Side-chain changes in a minibinder for a conserved actinomycete protein

The target is a conserved protein from Actinomycetes, possibly represented here by a single domain.

Target sequence: MSGRKFSFEVTKTSSAPAATLFRLVTDGGNWATWAKPIVAQSSWARRGDPAPGGIGAIRKLGMWPVFVQEETVEYEQDRRHVYKLVGARTPVQDYFGEVVLTPNASGGTDLRWSGSFTEKVRGTGPVMRAALGGAVRFFAGQLVKAAEREAVRR

The site centres on a helical stretch from P126 to K145, flanked by strand residues such as V66, V68 and L85 and by loops carrying P37, I38, M63 to P65 and R89 to P91. The binder has 79 residues and meets the site with three helices, chiefly the second.

Starting design: SISYPEFLEFIARAARVVAEEDEDDDDDDDDDDDDFAAAFLAQLIQALASGGDDPESIDYIVKRNPKAFALLLRKVARR

Predicted starting complex, target first:
């Protein structure tokens, strides 16, 4: 172990069903439908099992010329998704993200979206925690809004 | 357009402000503009890490998200 470890956690409460939130967050090919303008382009670099976004799936997310690739490493339908950052030339090491969805007493869902990583360049951990934590807060907010819009329209 | 040394300096200043705001305990985290700015900063840092830091790529990235860039500029200017 050569570098310091950092983590962050975002929580949200939503009126949307867990199945809706789970589909939106794990459907990497369609992230651009709700994660603009930060993710304006999204596609599958590799489909997983179950298809498309299950174990082994690699989603490519971003906007040309900047993309990240993330691989699904745990996949529990409507409940939990764990992914890791893959590919070369990343600003952190060993990045893992986790989304946990828990039905709540109000008929909606509690969302917990967390991340962890090892700093790659000494001293950059707090910067990366702040930037990546803020990014996840942004995506969590966009996700909840998109899921709630979809649930109302049905 | 922004020169590469100016871009690096901007990133360093923006990173400091965002990190300081993150370390300020659990005060209000529901500011969508702050979250958007942080997400854009993460994207800029990824560009540096991946080698997408030529002047034309930097200019394109900034021009594609002018609101996010403006939010970061305001944070840097206030500090």
């Amino acid at each position: 172990m050569s570098g310091r470890k950092f983590s962050f956690e975002v929580t949200k409460t939503s009126s949307a069903p867990a199945a809706t939130l789970f589909r939106l967050v794990t459907d990497g090919g369609n992230w651009a439908t709700w994660a603009k303008p930060i993710v304006a382009q999204s596609s599958w670099a590799r489909r997983g099992d179950p298809a498309p976004g299950g174990i082994g799936a690699i989603r490519k997310l971003g906007m040309w010329p900047v993309f990240v690739q993330e691989e699904t490493v745990e996949y529990e339908q409507d409940r939990r998704h764990v992914y890791k950052l893959v590919g070369a030339r990343t600003p952190v090491q060993d990045y893992f993200g986790e989304v946990v969805l828990t039905p709540n007493a109000s008929g909606g869902t509690d969302l917990r979206w967390s991340g962890s990583f090892t700093e790659k360049v000494r001293g950059t951990g707090p910067v990366m925690r702040a930037a990546l934590g803020g990014a996840v807060r942004f995506f969590a907010g966009q996700l909840v809004k998109a899921a709630e819009r979809e649930a109302v329209r049905r | 357009s922004i020169s590469y040394p100016e871009f690096l300096e901007f990133i360093a200043r923006a990173a400091r402000v965002v990190a300081e705001e993150d370390e300020d305990d659990d005060d209000d985290d529901d500011d969508d503009d702050d979250d958007f700015a942080a997400a854009f900063l993460a994207q800029l840092i990824q560009a540096l890490a991946s080698g997408g830091d030529d002047p034309e790529s930097i200019d394109y990235i900034v021009k594609r998200n002018p609101k996010a860039f403006a939010l970061l500029l305001r944070k840097v200017a206030r500090r």

All structures and outcomes here are computed rather than measured, with binding judged from predicted complexes. Each candidate is built on the best design so far, the incumbent, and compared with it. Changes always refer to binder residues.

The first candidate, V18->I with E23->R in helix 1, seems in the prediction to hurt binding greatly. Isoleucine keeps the valine's contact with target A130, while arginine loses the glutamate's faint contact with target P126. Binder D22 also loses its salt bridge to target R129, so a new positive charge near that arginine may be unwelcome. The starting design stays.

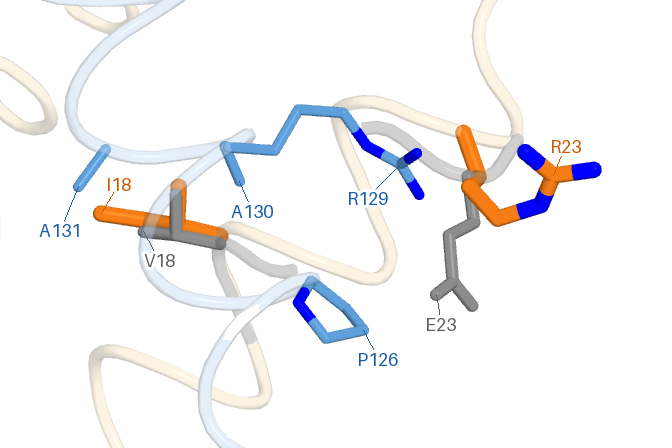
V18->I and E23->R near target P126, R129, A130 and A131, with old side chains gray, new ones orange and target residues blue. The close-ups each come from a single predicted structure, whose polar contacts are dashed; the discussion ignores those that don't recur across predictions.

D32->G with F36->I, both in helix 2, is predicted to be worse than the incumbent. Glycine gives up the salt bridge to target K145. Isoleucine still reaches target F138 but no longer P37 or I38, and binder A39 loses F138. Both changes remove contacts, and both are dropped.

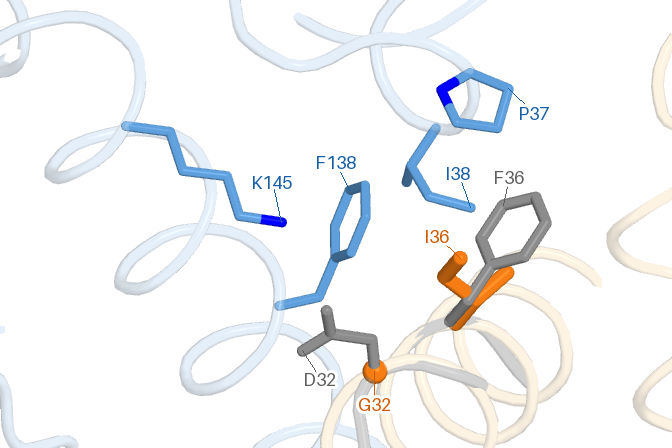
F36->I and D32->G with target P37, I38, F138 and K145.

For Q43->E with A47->G, further along helix 2, computed binding is much weaker. Glutamate stays against target V66 but lacks the amide that can donate a hydrogen bond to the backbone of target I38. Position 47 only grazes V66 either way, though glycine may loosen the helix. New contacts from helix 3 to target W64 and P65 evidently do not compensate, and binder S50 loses its bond to target R89.

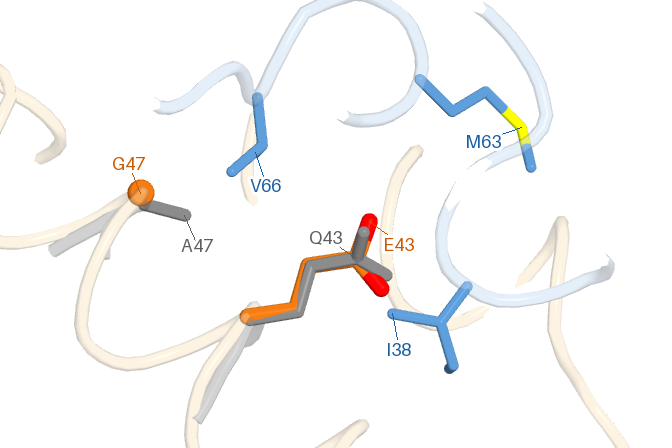
Q43->E and A47->G with target I38, M63 and V66.

A49->Q in helix 2 with S57->L in helix 3 appears very harmful to modelled binding. Leucine rests more fully against target P65 than serine does. Glutamine keeps the backbone hydrogen bond to target R89 and the contact with P91, but loses T90. Binder A19, Q43 and I45 also shed contacts, suggesting that the added bulk shifts the binder.

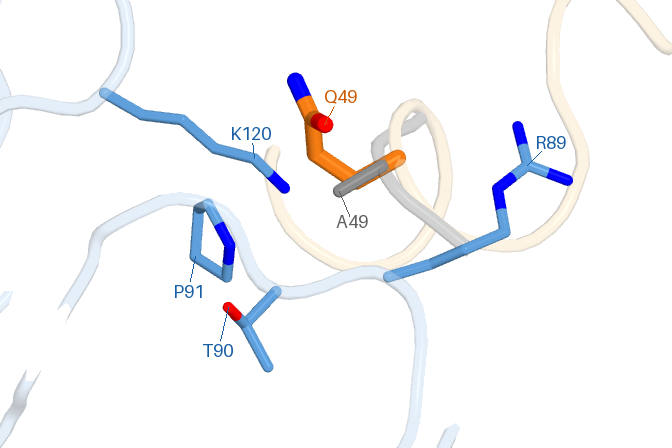
A49->Q with target R89, T90, P91 and K120.

Set against the incumbent, E23->M with I45->V is predicted to be far worse. Methionine loses a marginal contact with target P126, and valine, in helix 2, meets target P91 and M128 just as isoleucine does. These contacts do not explain so large a decline.

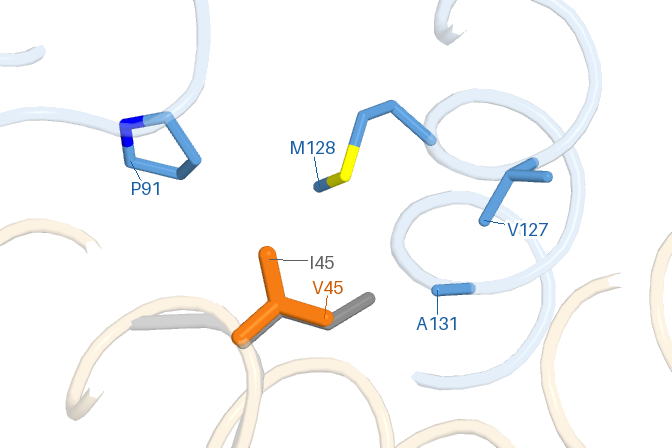
I45->V with target P91, V127, M128 and A131.

The calculation gives much weaker binding for Q43->I with I45->K, and it cannot place the binder reliably. Isoleucine has no side-chain donor for the bond to target I38, and lysine would bring a charge against nonpolar target P91 and M128. Either could be responsible.

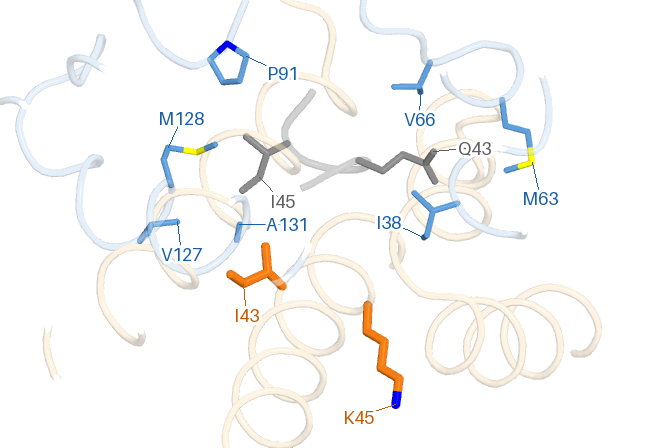
Q43->I and I45->K, laid onto the earlier design's pose, with target I38, M63, V66, P91, V127, M128 and A131.

D29->E with A38->P looks severely damaging in the model, again leaving the binder's position uncertain. D29, in the acidic loop before helix 2, only brushes target R137, whereas A38 lies directly against target G134. Proline lacks the backbone NH that a helix needs, making it the likelier culprit.

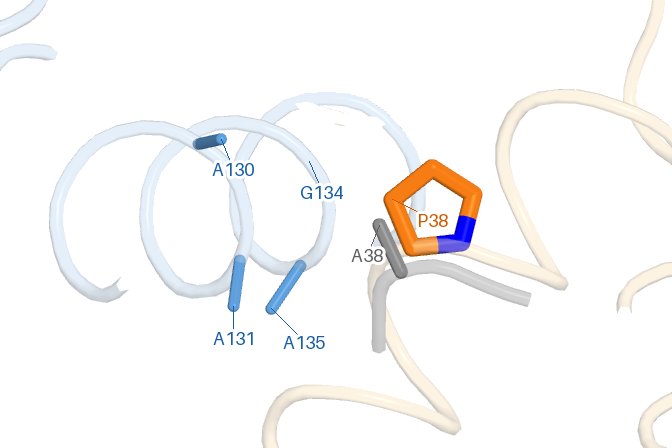
A38->P with target A130, A131, G134 and A135.

D35->K with I61->R ranks far below the incumbent in prediction and yields no dependable complex. Lysine would replace a salt bridge to target R137 with a like charge. In helix 3, arginine would replace a nonpolar contact with target P65 and V66. The starting design remains the incumbent.

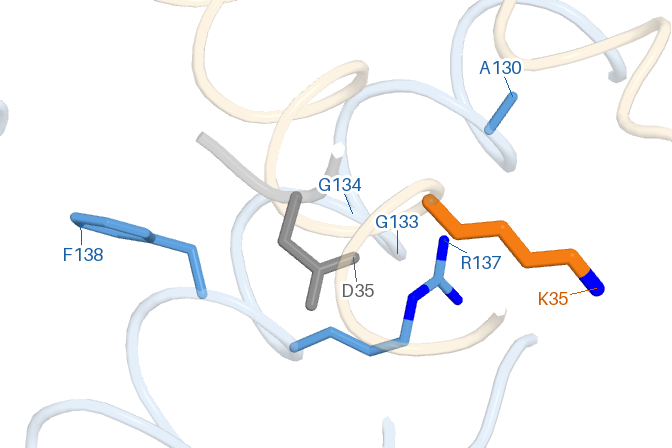
D35->K, laid onto the earlier design's pose, with target A130, G133, G134, R137 and F138.

Computed binding is tighter for D27->G with D35->N. Loop position 27 has no lasting contact before or after. Asparagine stays against target R137 and F138 and trades the salt bridge for a hydrogen bond to R137, so a negative charge is dispensable here. Binder D29 gains a backbone hydrogen bond to R137 and D30 a salt bridge to target K12, perhaps because glycine lets the loop settle differently. This candidate becomes the incumbent.

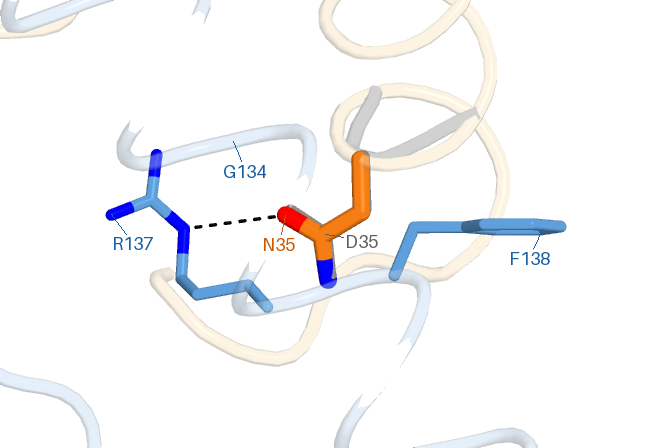
D35->N with target G134, R137 and F138.

A47->W with N65->I seems, as modelled, to hurt binding badly, and no trustworthy placement emerges. In the incumbent, A47 just reaches target V66, and N65, in the loop after helix 3, skims target P37 and M63. Tryptophan may be too large for its space, but the pair cannot be separated and neither is kept.

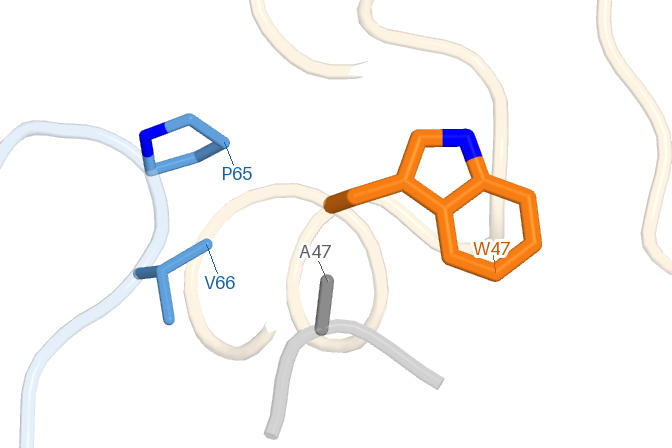
A47->W, laid onto the earlier design's pose, with target P65 and V66.

F36->L with Q46->F, both in helix 2, is predicted to be better than the incumbent. Leucine preserves the contacts with target P37, I38 and F138, which isoleucine, branched closer to the backbone, did not fully manage. Glutamine 46 meets target V66 and V68 and bonds to the backbone of R89; phenylalanine instead sits among V68, L85, P91 and L132. Filling this hydrophobic pocket plausibly outweighs losing that bond and the one from binder D29 to target R137. Both changes are carried forward.

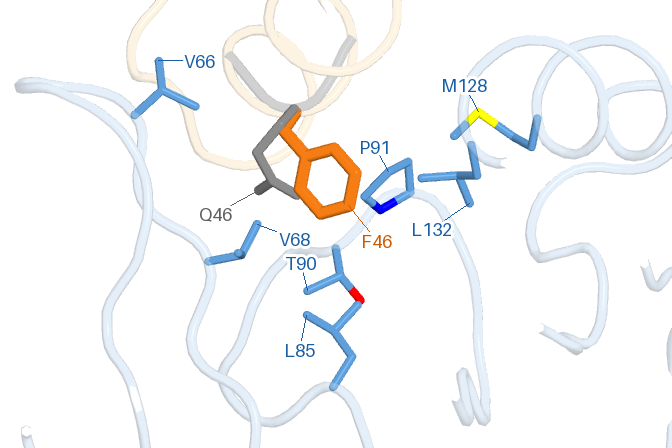
Q46->F with target V66, V68, L85, T90, P91, M128 and L132.

For F40->Y with G52->P, the model gives weaker binding. Either ring at position 40 only grazes target I38, and proline, in the loop after helix 2, loses a slight contact with target P65. The contacts explain little, though proline may strain a turn that suits glycine. The incumbent stands.

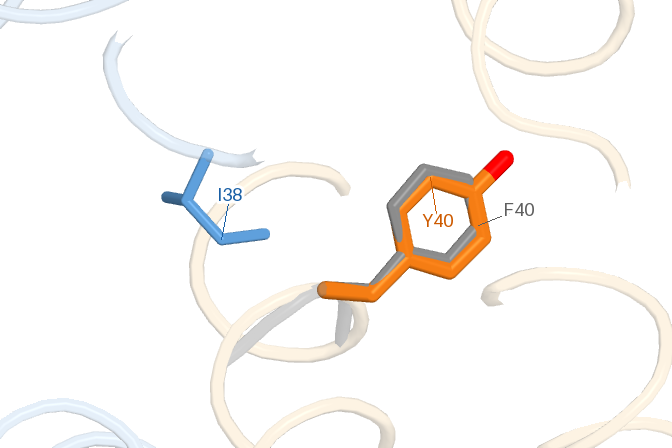
F40->Y with target I38.

D22->Y, D32->E and A47->L together appear to help predicted binding. Tyrosine surrenders the salt bridge to target R129 but lies along R129, A130, G133 and R137, where the absence of a glycine side chain leaves room for a ring. Binder E23 now pairs with R129. Glutamate 32 retains the salt bridge to target K145, and leucine 47 makes fuller contact with target V66. Although binder N35 loses its hydrogen bond and I61 leaves target P65, this candidate becomes the incumbent, with no single change owed the credit.

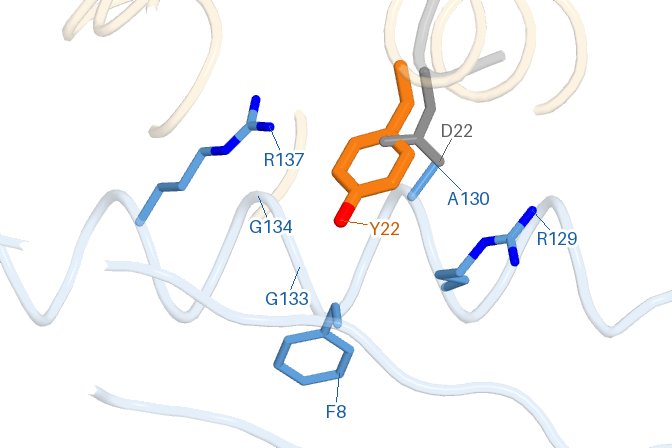
D22->Y with target F8, R129, A130, G133, G134 and R137.

A15->I in helix 1 with L41->Q in helix 2 is predicted to fall well short of the incumbent. Isoleucine still meets target V127, but binder A19 loses that residue and Y22 loses target R129 and A130, as though extra bulk pushed helix 1 away. Polar glutamine also retains little of the leucine's contact with target A131. Neither change is kept.

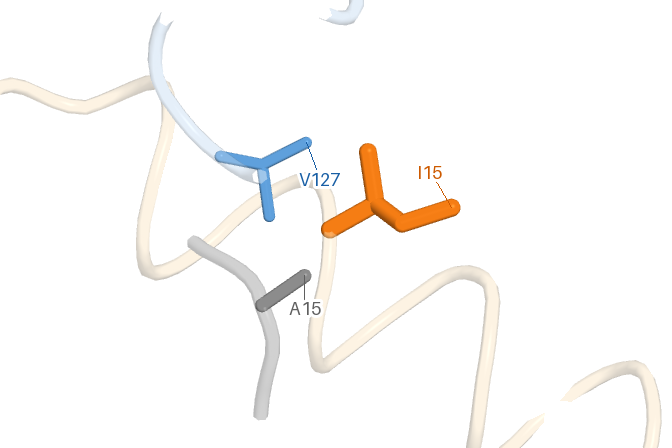
A15->I with target V127.

Computed binding is essentially unaltered by A15->S, I45->L and S57->T. Serine stays against target V127, leucine keeps target M128 but loses P91, and threonine sits more firmly on target P65. Binder F46 and I61 gain contacts while F40 loses target I38. These small exchanges may cancel, and the incumbent is retained.

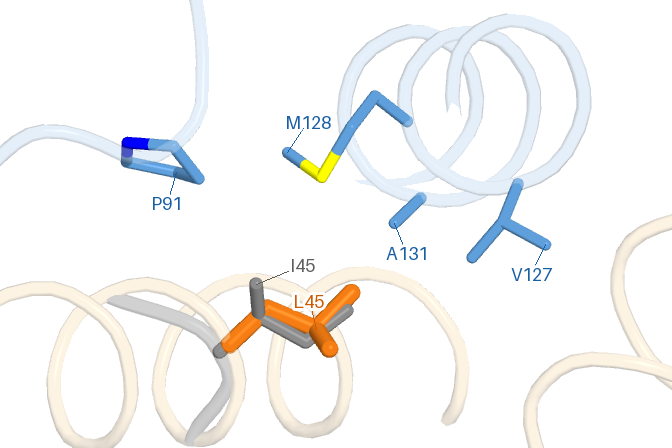
I45->L with target P91, V127, M128 and A131.

A15->S with S57->T alone seems not to matter for predicted binding. Serine again meets target V127 and threonine target P65. Binder I61 trades target M63 for P65, while A39 and F40 lose target F138 and I38 respectively. Comparison with the preceding candidate suggests that leucine and isoleucine serve about equally at position 45. The incumbent is unchanged.

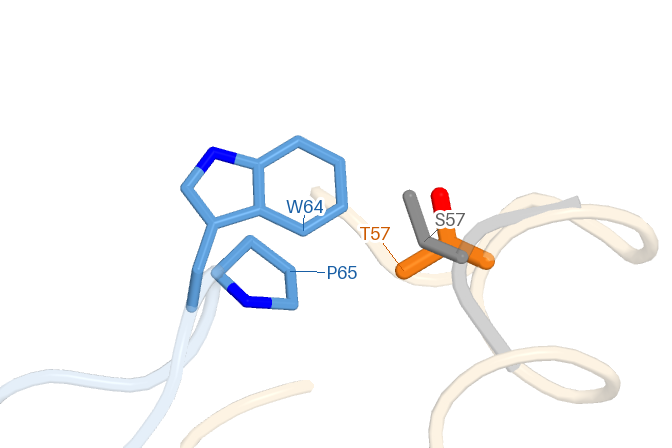
S57->T with target W64 and P65.

A15->F, D30->N and S57->K together are predicted to be far worse than the incumbent. Phenylalanine meets target V127 and lysine lies against target W64 and P65, but asparagine loses the salt bridge to target K12, and binder F46 slips from target L132. Larger residues at 15 and 57 again accompany a decline, although the lost charge pair could also account for it.

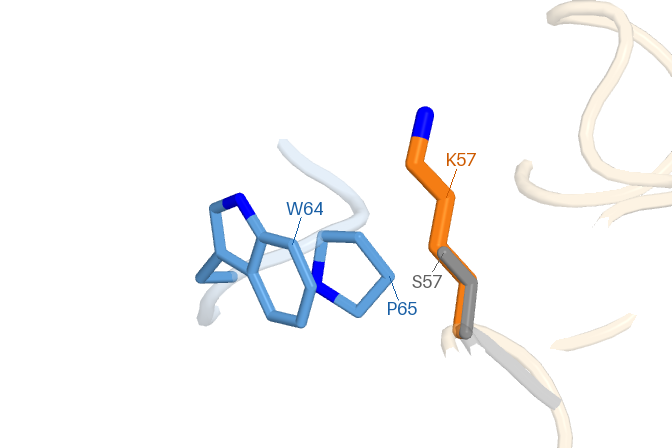
S57->K with target W64 and P65.

The best design overall therefore carries D22->Y, D27->G, D32->E, D35->N, F36->L, Q46->F and A47->L. It is predicted to bind far better than the starting design, and its interface is modelled with confidence.

Final design: SISYPEFLEFIARAARVVAEEYEDDDGDDDDEDDNLAAAFLAQLIFLLASGGDDPESIDYIVKRNPKAFALLLRKVARR

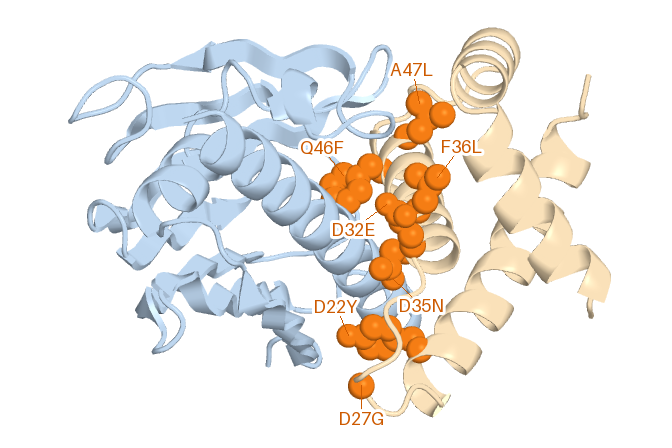
The whole final complex, with the target pale blue, the binder pale orange and side chains that differ from the start as orange spheres.

The predictions favor a largely nonpolar helix 2 as the core of the interface, with the caution that changes are only ever tested in groups. Binder F46 fills the pocket of target V68, L85, P91 and L132. Leucine at 36 covers target P37, I38 and F138, leucine at 41 meets A131, isoleucine or leucine at 45 meets M128, and leucine at 47 meets V66. Binder Q43 supplies a hydrogen bond to the target backbone at I38, and Y22 lays a ring along the target helix. Small residues suit the close approaches at binder positions 15, 38, 49 and 57.

Around this core, the predictions favor acidic binder residues facing the target's basic ones, with E23 at R129, D25 at R137, D30 at K12 and E32 at K145, while neutral asparagine serves at 35. They argue against positive charge at binder positions 23, 35, 45 and 61, proline at 38 or 52, glycine or tryptophan at 47, and added bulk where the two proteins already lie close together.